# Fitting a minibinder to a strand edge and its neighbouring surface

An exposed β-strand poses a double chemical problem. A partner must satisfy its backbone hydrogen-bonding groups while also accommodating the mixture of greasy, polar and charged side chains around it. Here the strand belongs to the UPF0235 protein KDK44_02920 from a Chlamydiia bacterium, and the partner is an 85-residue minibinder.

Target sequence: MLRQQAASKKIFGQKYPSFRSTIVIIQVKVIASARENRVVGFDNEVLKVKCTAIAEKGKANAAVIALLADYYGVSKSAITIVRGATSSFKTVNVATTMSL

Starting binder: EENPSYIKIPINVPIDENGKEPMRYRVLTPNDEGFSREELVDEVYSLLHRIITHQLKKLGKSEEEIEKIMEKVRKQITEQVEEAQ

Folding the sequences together gives this model.
Amino acid sequence: MLRQQAASKKIFGQKYPSFRSTIVIIQVKVIASARENRVVGFDNEVLKVKCTAIAEKGKANAAVIALLADYYGVSKSAITIVRGATSSFKTVNVATTMSL
Amino acid sequence: EENPSYIKIPINVPIDENGKEPMRYRVLTPNDEGFSREELVDEVYSLLHRIITHQLKKLGKSEEEIEKIMEKVRKQITEQVEEAQ
Repeated sequence: MLRQQAASKKIFGQKYPSFRSTIVIIQVKVIASARENRVVGFDNEVLKVKCTAIAEKGKANAAVIALLADYYGVSKSAITIVRGATSSFKTVNVATTMSL
Repeated sequence: EENPSYIKIPINVPIDENGKEPMRYRVLTPNDEGFSREELVDEVYSLLHRIITHQLKKLGKSEEEIEKIMEKVRKQITEQVEEAQ
């Protein structure tokens, strides 16, 4: 349920960028068993991403971060997976703060 | 009624992509007392401008088309910031 932006917002992720950063929230669906790592495009409100390495948690997430960084033209440090690290359906933040 | 952490700003990019859904973004921006409305709009616009123009260029949009789309995006941001406050 993605409609929990109600009045009392509790951001549980400790990994959010600076507290004064603006964040774009993106829903991502990782398509397993792909031949290559590639951003497919939006379908409805969900960005579809193909990934070759879905079996290992850290490796799949790193590939997703790298793909999204290139796709959006931002540094990898601007991208954080805040939900669904072990799931094909992930919630990803892109922050405005420029990490140098 | 007080939410000092973040406000959510839904943005729909009003484009008709070649058989694809319009681009949709959800933006969380700080609700700090140190920011004016114009500063909030500018910060949200700066991030979305970078992201959306990058995508529009990949879709083959001209600089002129991108500029028109981003004008509409800025209007949406302004309306959403005002509505959220």

All structures and binding outcomes here are computed by a model rather than measured.

At the start, the binder's second strand pairs with the target, joining binder Arg26 to target Ile25 and binder Leu28 to target Ile23 through their backbones. The binder's first helix runs from target Thr22 across Val24 to Tyr71 and Tyr72. Each step alters the template, meaning the best design so far, and is compared with it. Substitutions are always in the binder, and target residues are identified as such.

## Step 1: Arg50 to Phe

Changing Arg50 to Phe weakens predicted binding. The arginine, in the first helix, only grazes target Tyr72, Gly73, Val74 and Thr96. The variant cannot be placed reliably, so its contacts are unknown. A flexible, charged side chain may suit this margin of the site better than a rigid ring.

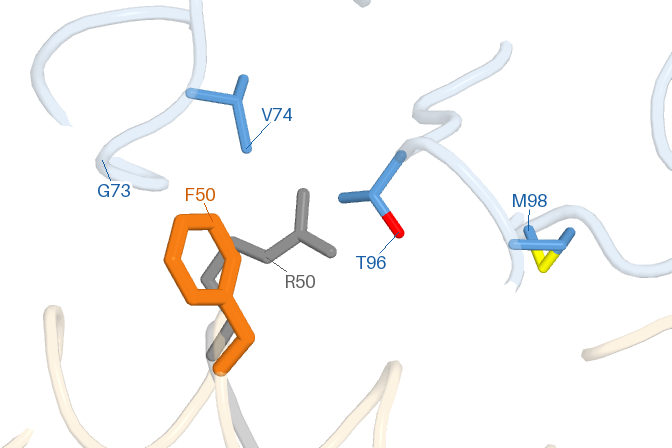
Arg50 to Phe near target Gly73, Val74 and Thr96, with the old side chain gray, the new one orange and target residues blue. Dashes in these pictures mark polar contacts in a single prediction; the description keeps to bonds found in a majority of the models.

## Step 2: Leu28 to Asp, Asp32 to Glu

With Leu28 changed to Asp and Asp32 to Glu, predicted affinity is about the same, and the template stays. Asp28 keeps the backbone bond to target Ile23 and packs on target Ile25, but loses the packing on Ile23. The longer Glu32, in a loop, forms a salt bridge with target Arg20. The pose shifts, separating binder Arg26 from target Glu45 and bringing binder Glu21 near the like-charged target Asp43. Gains and losses may cancel.

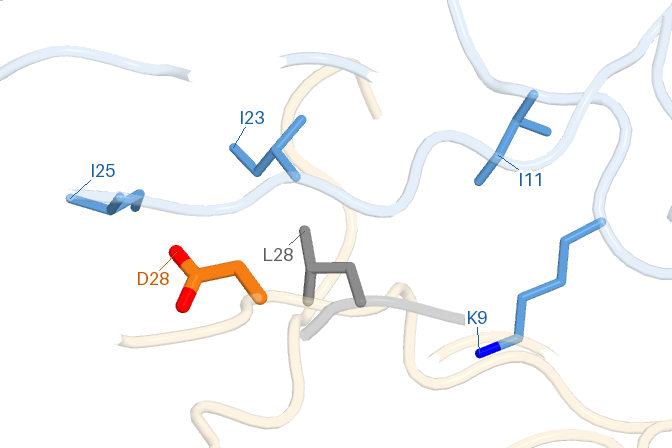
Leu28 to Asp beside target Ile23 and Ile25.

## Step 3: Asn3 to Ser

Replacing Asn3 with Ser leaves predicted binding essentially unchanged. This loop residue brushes target Lys9 as asparagine and has no lasting contact as serine, so little seems to be at stake. Serine is not adopted.

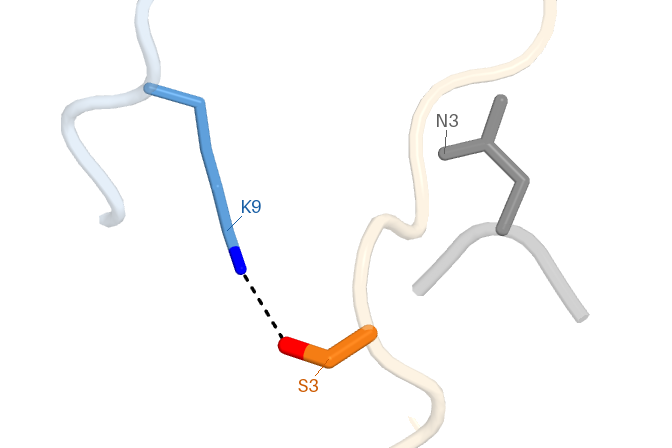
Asn3 to Ser near target Lys9, with the old binder laid onto the new pose.

## Step 4: Tyr25 to Leu

Tyr25 to Leu comes out level in the prediction and is not retained. From the second strand, tyrosine packs on target Val24 and Tyr72, whereas leucine reaches only Val24. Binder Gln55 also loses its packing on target Tyr72. A smaller nonpolar side chain appears adequate here.

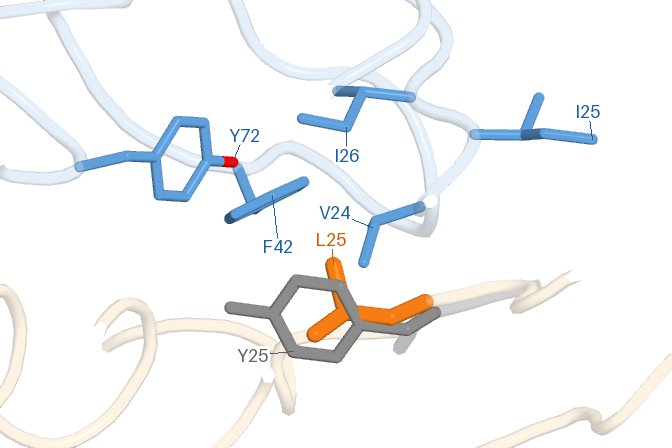
Tyr25 to Leu with target Val24 and Tyr72.

## Step 5: Leu47 to Gln, Leu48 to Val

Substituting Leu47 to Gln and Leu48 to Val lowers predicted affinity. In the template, Leu47 lies against target Thr22, Ile23, Val24 and Thr96, while its helical neighbour Leu48 just meets target Val24. The variant yields no dependable pose. Placing a polar amide on this largely nonpolar patch is a plausible cost, although valine, a poorer helix former than leucine, may share the blame.

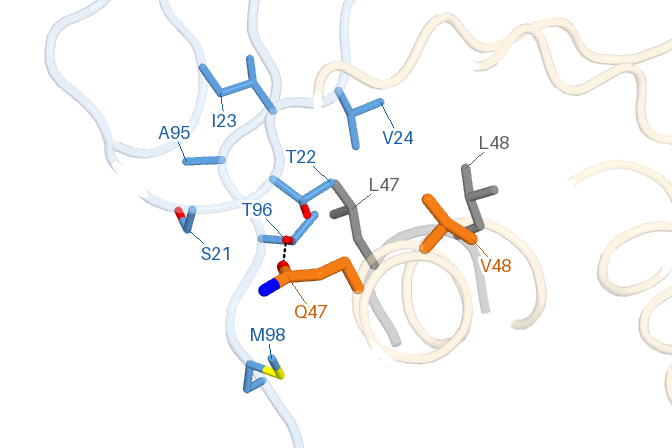
Leu47 to Gln and Leu48 to Val near target Thr22, Ile23, Val24 and Thr96.

## Step 6: Ile7 to Thr, Val27 to Trp

The combination of Ile7 to Thr and Val27 to Trp falls behind in the prediction. Ile7, in the first strand, has no regular target contact, and Val27, in the second, lightly touches target Thr22, Ile23 and Val24. The model finds no convincing placement for the variant. Tryptophan could crowd the paired strands, or threonine could loosen the binder's own fold.

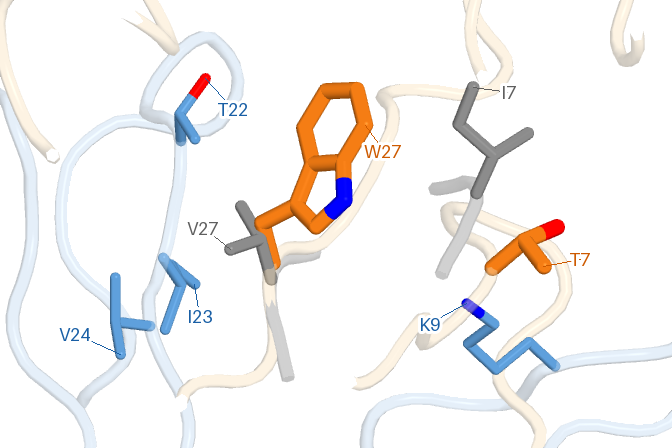
Val27 to Trp and Ile7 to Thr with target Lys9, Thr22, Ile23 and Val24, the variant laid onto the earlier pose.

## Step 7: Lys8 to Arg, Thr29 to Val

Predicted binding is weaker with Lys8 changed to Arg and Thr29 to Val. Lys8, in the first strand, makes no steady contact, while Thr29, in the second, packs on target Thr22 and hydrogen bonds to it. Valine has threonine's shape without its hydroxyl, which may matter in this template. However, the variant's pose is uncertain and neither substitution is tested alone.

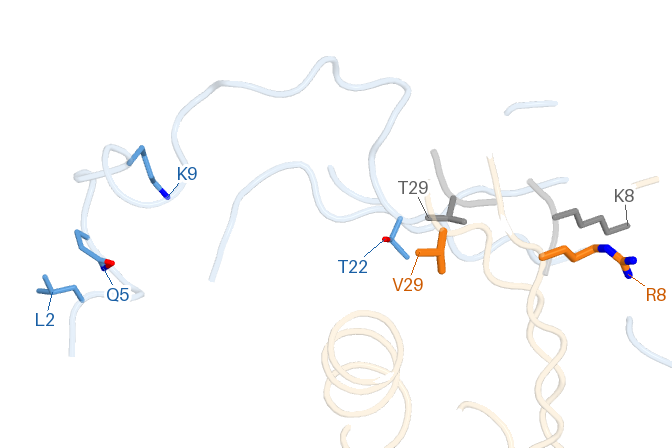
Thr29 to Val and Lys8 to Arg with target Gln5, Lys9 and Thr22.

## Step 8: Met23 to Arg, Val44 to Ala

Changing Met23 to Arg and Val44 to Ala makes predicted binding much stronger, and this design becomes the template. Met23, in the second strand, has no steady partner, but arginine packs on target Phe42. Its long chain and flat, charged tip are well suited to an aromatic ring. Position 44 only skims target Thr22 before and after, though the smaller alanine may let the helix settle differently.

The pose does shift: binder Arg50 now packs on target Val74, while binder Gln55 stops packing on target Tyr72. The gain belongs to the pair, since neither substitution is isolated.

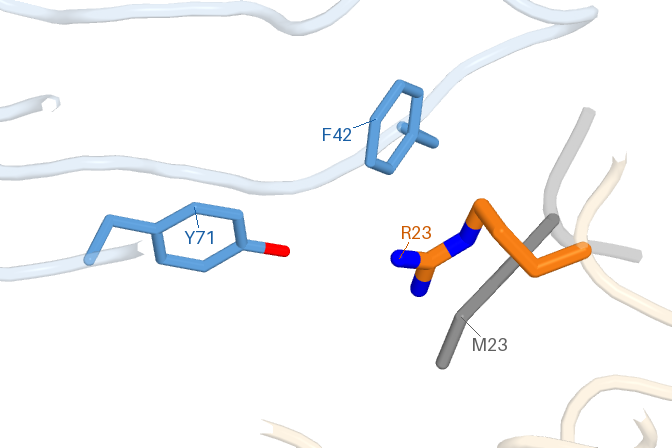
Met23 to Arg with target Phe42 and Tyr71.

## Step 9: Leu28 to Glu, Leu47 to Ile

Leu28 to Glu with Leu47 to Ile makes no real difference to predicted affinity, so the template stands. Glu28 preserves the backbone bond to target Ile23 and the packing on target Ile23 and Ile25, presumably through its methylene groups. Ile47 still covers target Val24, Val94 and Ala95 but gives up Thr22, Ile23 and Thr96, and binder Glu43 stops packing on target Thr22. Together with step 5, this suggests that nonpolar character matters more at position 47 than exact shape.

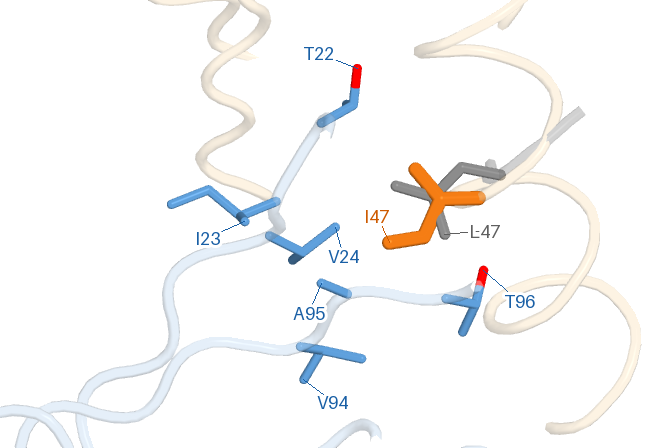
Leu47 to Ile among target Thr22, Ile23, Val24, Val94, Ala95 and Thr96.

## Step 10: Asn3 to Pro, Asn18 to Gly

The prediction is about even after changing Asn3 to Pro and Asn18 to Gly, and neither is kept. Both loop positions lack steady target contacts before and after. Elsewhere, packing of binder Pro30 on target Arg20 and of binder Glu43 on target Thr22 disappears at no evident cost.

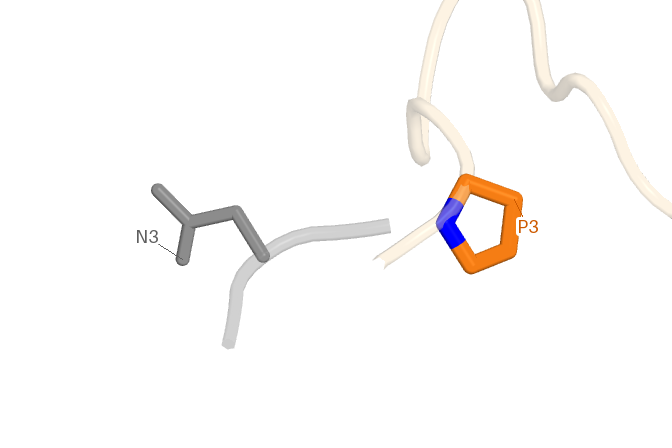
Asn3 to Pro, with the old binder laid onto the new pose and no target residue close enough to draw.

## Step 11: Arg24 to Glu, Ile51 to Val

Predicted affinity is far lower for Arg24 to Glu combined with Ile51 to Val. In the template, Arg24 on the second strand is in marginal contact with target Glu45, and Ile51 on the first helix packs on target Val24 and Tyr72. No trustworthy pose emerges for the variant. Glutamate could be repelled by target Glu45, and valine could leave the hydrophobic contact underfilled. Either or both may be responsible.

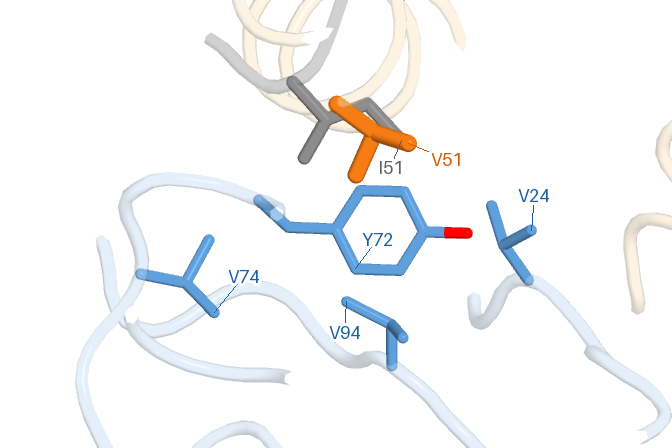
Ile51 to Val among target Val24, Tyr72, Val74 and Val94.

## Step 12: Arg24 to Pro

On its own, Arg24 to Pro gives weaker predicted binding. Proline packs on target Phe42 and Glu45, where arginine only grazes Glu45. Binder Arg23 gains a hydrogen bond to target Tyr71 and binder Gln55 packs on target Tyr72 again, although binder Glu43 loses its packing on target Thr22. The added contacts do not explain the decline. Like glutamate, proline removes a positive charge near an acidic residue, and it may also strain the strand.

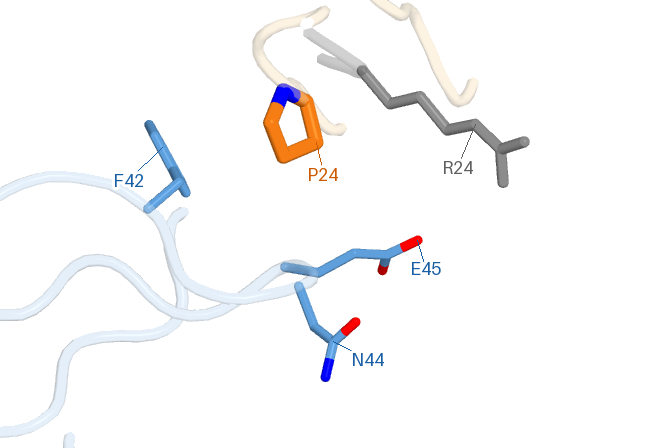
Arg24 to Pro near target Phe42, Asn44 and Glu45.

## Step 13: Glu43 to Asp

Glu43 to Asp comes out ahead in the prediction and joins the template. Glutamate, in the first helix, packs on target Thr22 and hydrogen bonds to it. Aspartate bonds to both the side chain and the backbone of that threonine and packs on target Met98. The backbone of binder Ala44 also gains a bond to target Thr22, while binder Thr29 loses its own. The shorter side chain seems to place the carboxylate better and let the helix engage the threonine directly.

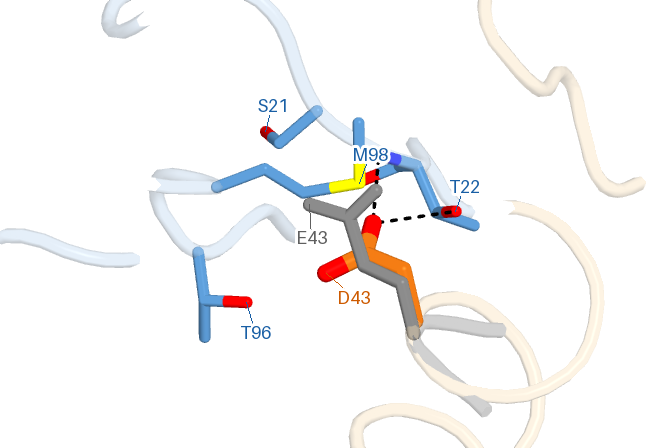
Glu43 to Asp with target Ser21, Thr22 and Met98.

## Step 14: Glu2 to Asn, Tyr25 to Phe

Predicted affinity is higher with Glu2 changed to Asn and Tyr25 to Phe, and both are carried forward. Position 2, in a loop, has no persistent contact either way, and position 25 stays in slight contact with target Val24. These local contacts offer no explanation. The pose shifts, however, and binder Arg24 forms a salt bridge with target Glu45. Removing a negative charge or a hydroxyl may favor this arrangement, but the effects cannot be separated.

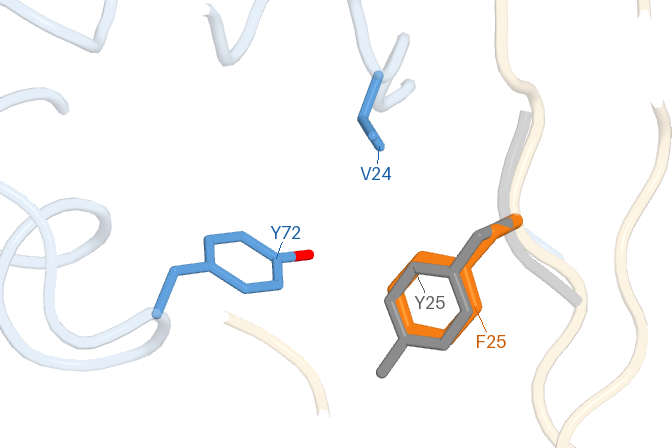
Tyr25 to Phe near target Val24 and Tyr72.

## Step 15: Asp43 to Asn

Exchanging the binder's Asp43 for Asn weakens predicted binding. Aspartate packs on target Leu2 and bonds to the backbone and side chain of target Thr22, whereas asparagine scarcely reaches the threonine. Binder Thr29 resumes bonding and packing there without making up the loss. Since Glu is longer and Asn is neutral, the position appears to favor both short reach and a carboxylate, which is a strong hydrogen-bond acceptor.

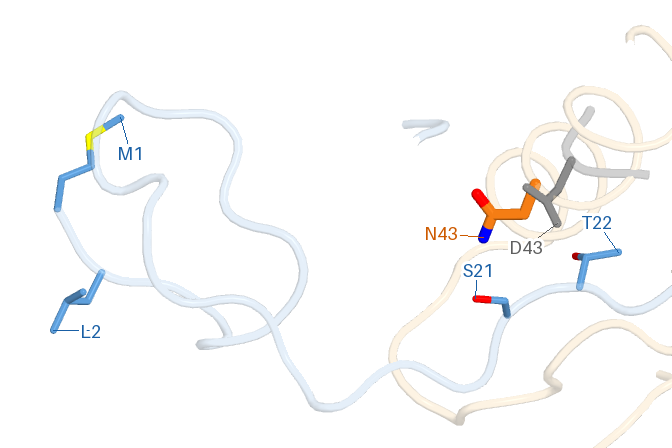
Asp43 to Asn with target Leu2, Ser21 and Thr22.

## Step 16: Arg26 to Tyr

Arg26 to Tyr comes out behind in the prediction. The backbone bond to target Ile25 survives, and the ring packs on target Ile25 and Glu45. The salt bridge to that glutamate, however, becomes an ordinary hydrogen bond. In this template, extra packing apparently cannot replace the complementary charge.

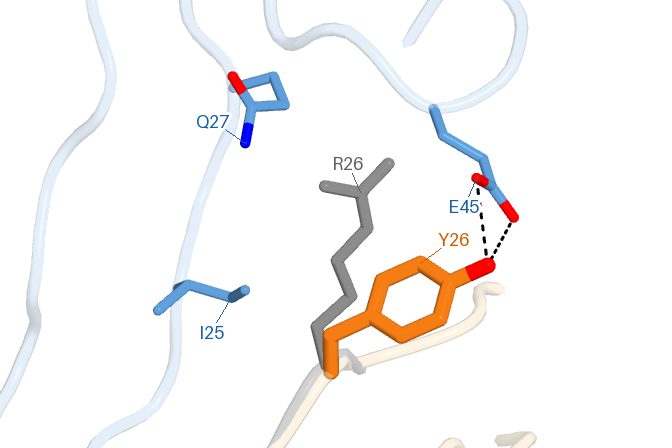
Arg26 to Tyr beside target Ile25, Gln27 and Glu45.

## Step 17: Arg26 to Tyr, Asp32 to Glu

Pairing Arg26 to Tyr with Asp32 to Glu also gives lower predicted affinity than the template. Tyr26 makes the same contacts as in step 16. Asp32 has no steady partner, while Glu32 reaches target Arg20 to form a salt bridge. That bridge does not rescue the design, perhaps because an ion pair on a mobile loop contributes little in water.

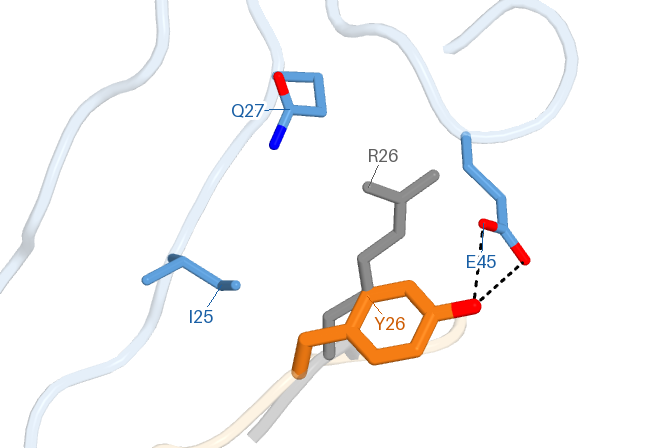
Arg26 to Tyr, in the variant with both substitutions, beside target Ile25, Gln27 and Glu45.

## Step 18: Asn31 to His, Val81 to Ile

With Asn31 changed to His and Val81 to Ile, predicted binding holds roughly steady, and the template is retained. Neither the loop position 31 nor position 81 in the second helix has a consistent target contact before or after. The bridge from binder Arg24 to target Glu45 disappears, which cautions against crediting that bridge alone for the gain in step 14.

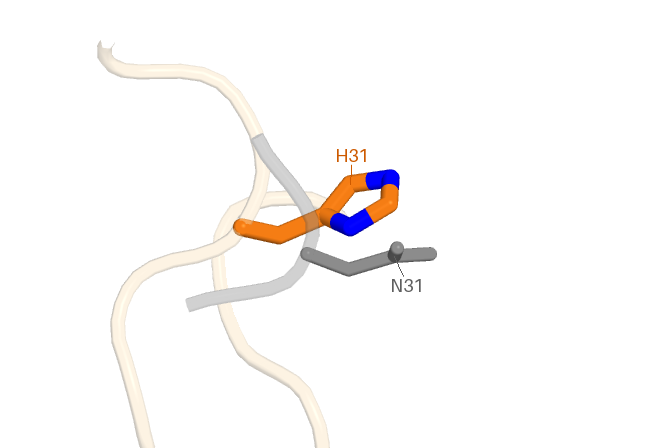
Asn31 to His, with no target residue close enough to draw.

## The resulting design

The best design is the template from step 14, carrying Glu2 to Asn, Met23 to Arg, Tyr25 to Phe, Glu43 to Asp and Val44 to Ala. Its predicted binding is much stronger than that of the starting binder, and its interface is modelled with confidence.

Final binder: ENNPSYIKIPINVPIDENGKEPRRFRVLTPNDEGFSREELVDDAYSLLHRIITHQLKKLGKSEEEIEKIMEKVRKQITEQVEEAQ

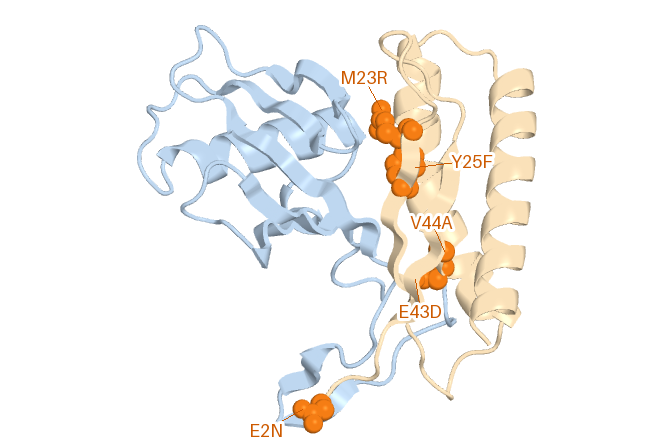
The final complex, with the target pale blue, the binder pale orange and side chains that differ from the start as orange spheres.

## What this target wants from a binder

The predictions favor a strand that pairs with target Ile23 and Ile25 through the backbone at binder positions 28 and 26. The side chain at 28 has some freedom, since designs with Asp or Glu there hold level. Arginine is preferred at 24 and 26, near target Glu45. Arg23 against target Phe42, introduced together with a small Ala44, accompanies the largest predicted gain.

Along the helix, the model favors aspartate at 43 to bond with target Thr22, and it rates both Glu and Asn lower. Nonpolar side chains cover the patch around target Val24, Tyr72 and Val94, with Leu or Ile at 47 and Ile at 51. Binder Arg50, His54 and Gln55 complete the site by bonding to the target backbone at Gly73, Asp70 and Tyr71, respectively.

The clearest substitutions to avoid, because each lowers predicted affinity alone, are Pro at 24, Tyr at 26, Asn at 43 and Phe at 50. Trp at 27, Val at 29, Gln at 47, Glu at 24 and Val at 51 are suspect, but appear only in pairs. Throughout, the predictions reward well-placed charges and hydrogen bonds around a nonpolar centre more reliably than they reward additional contacts.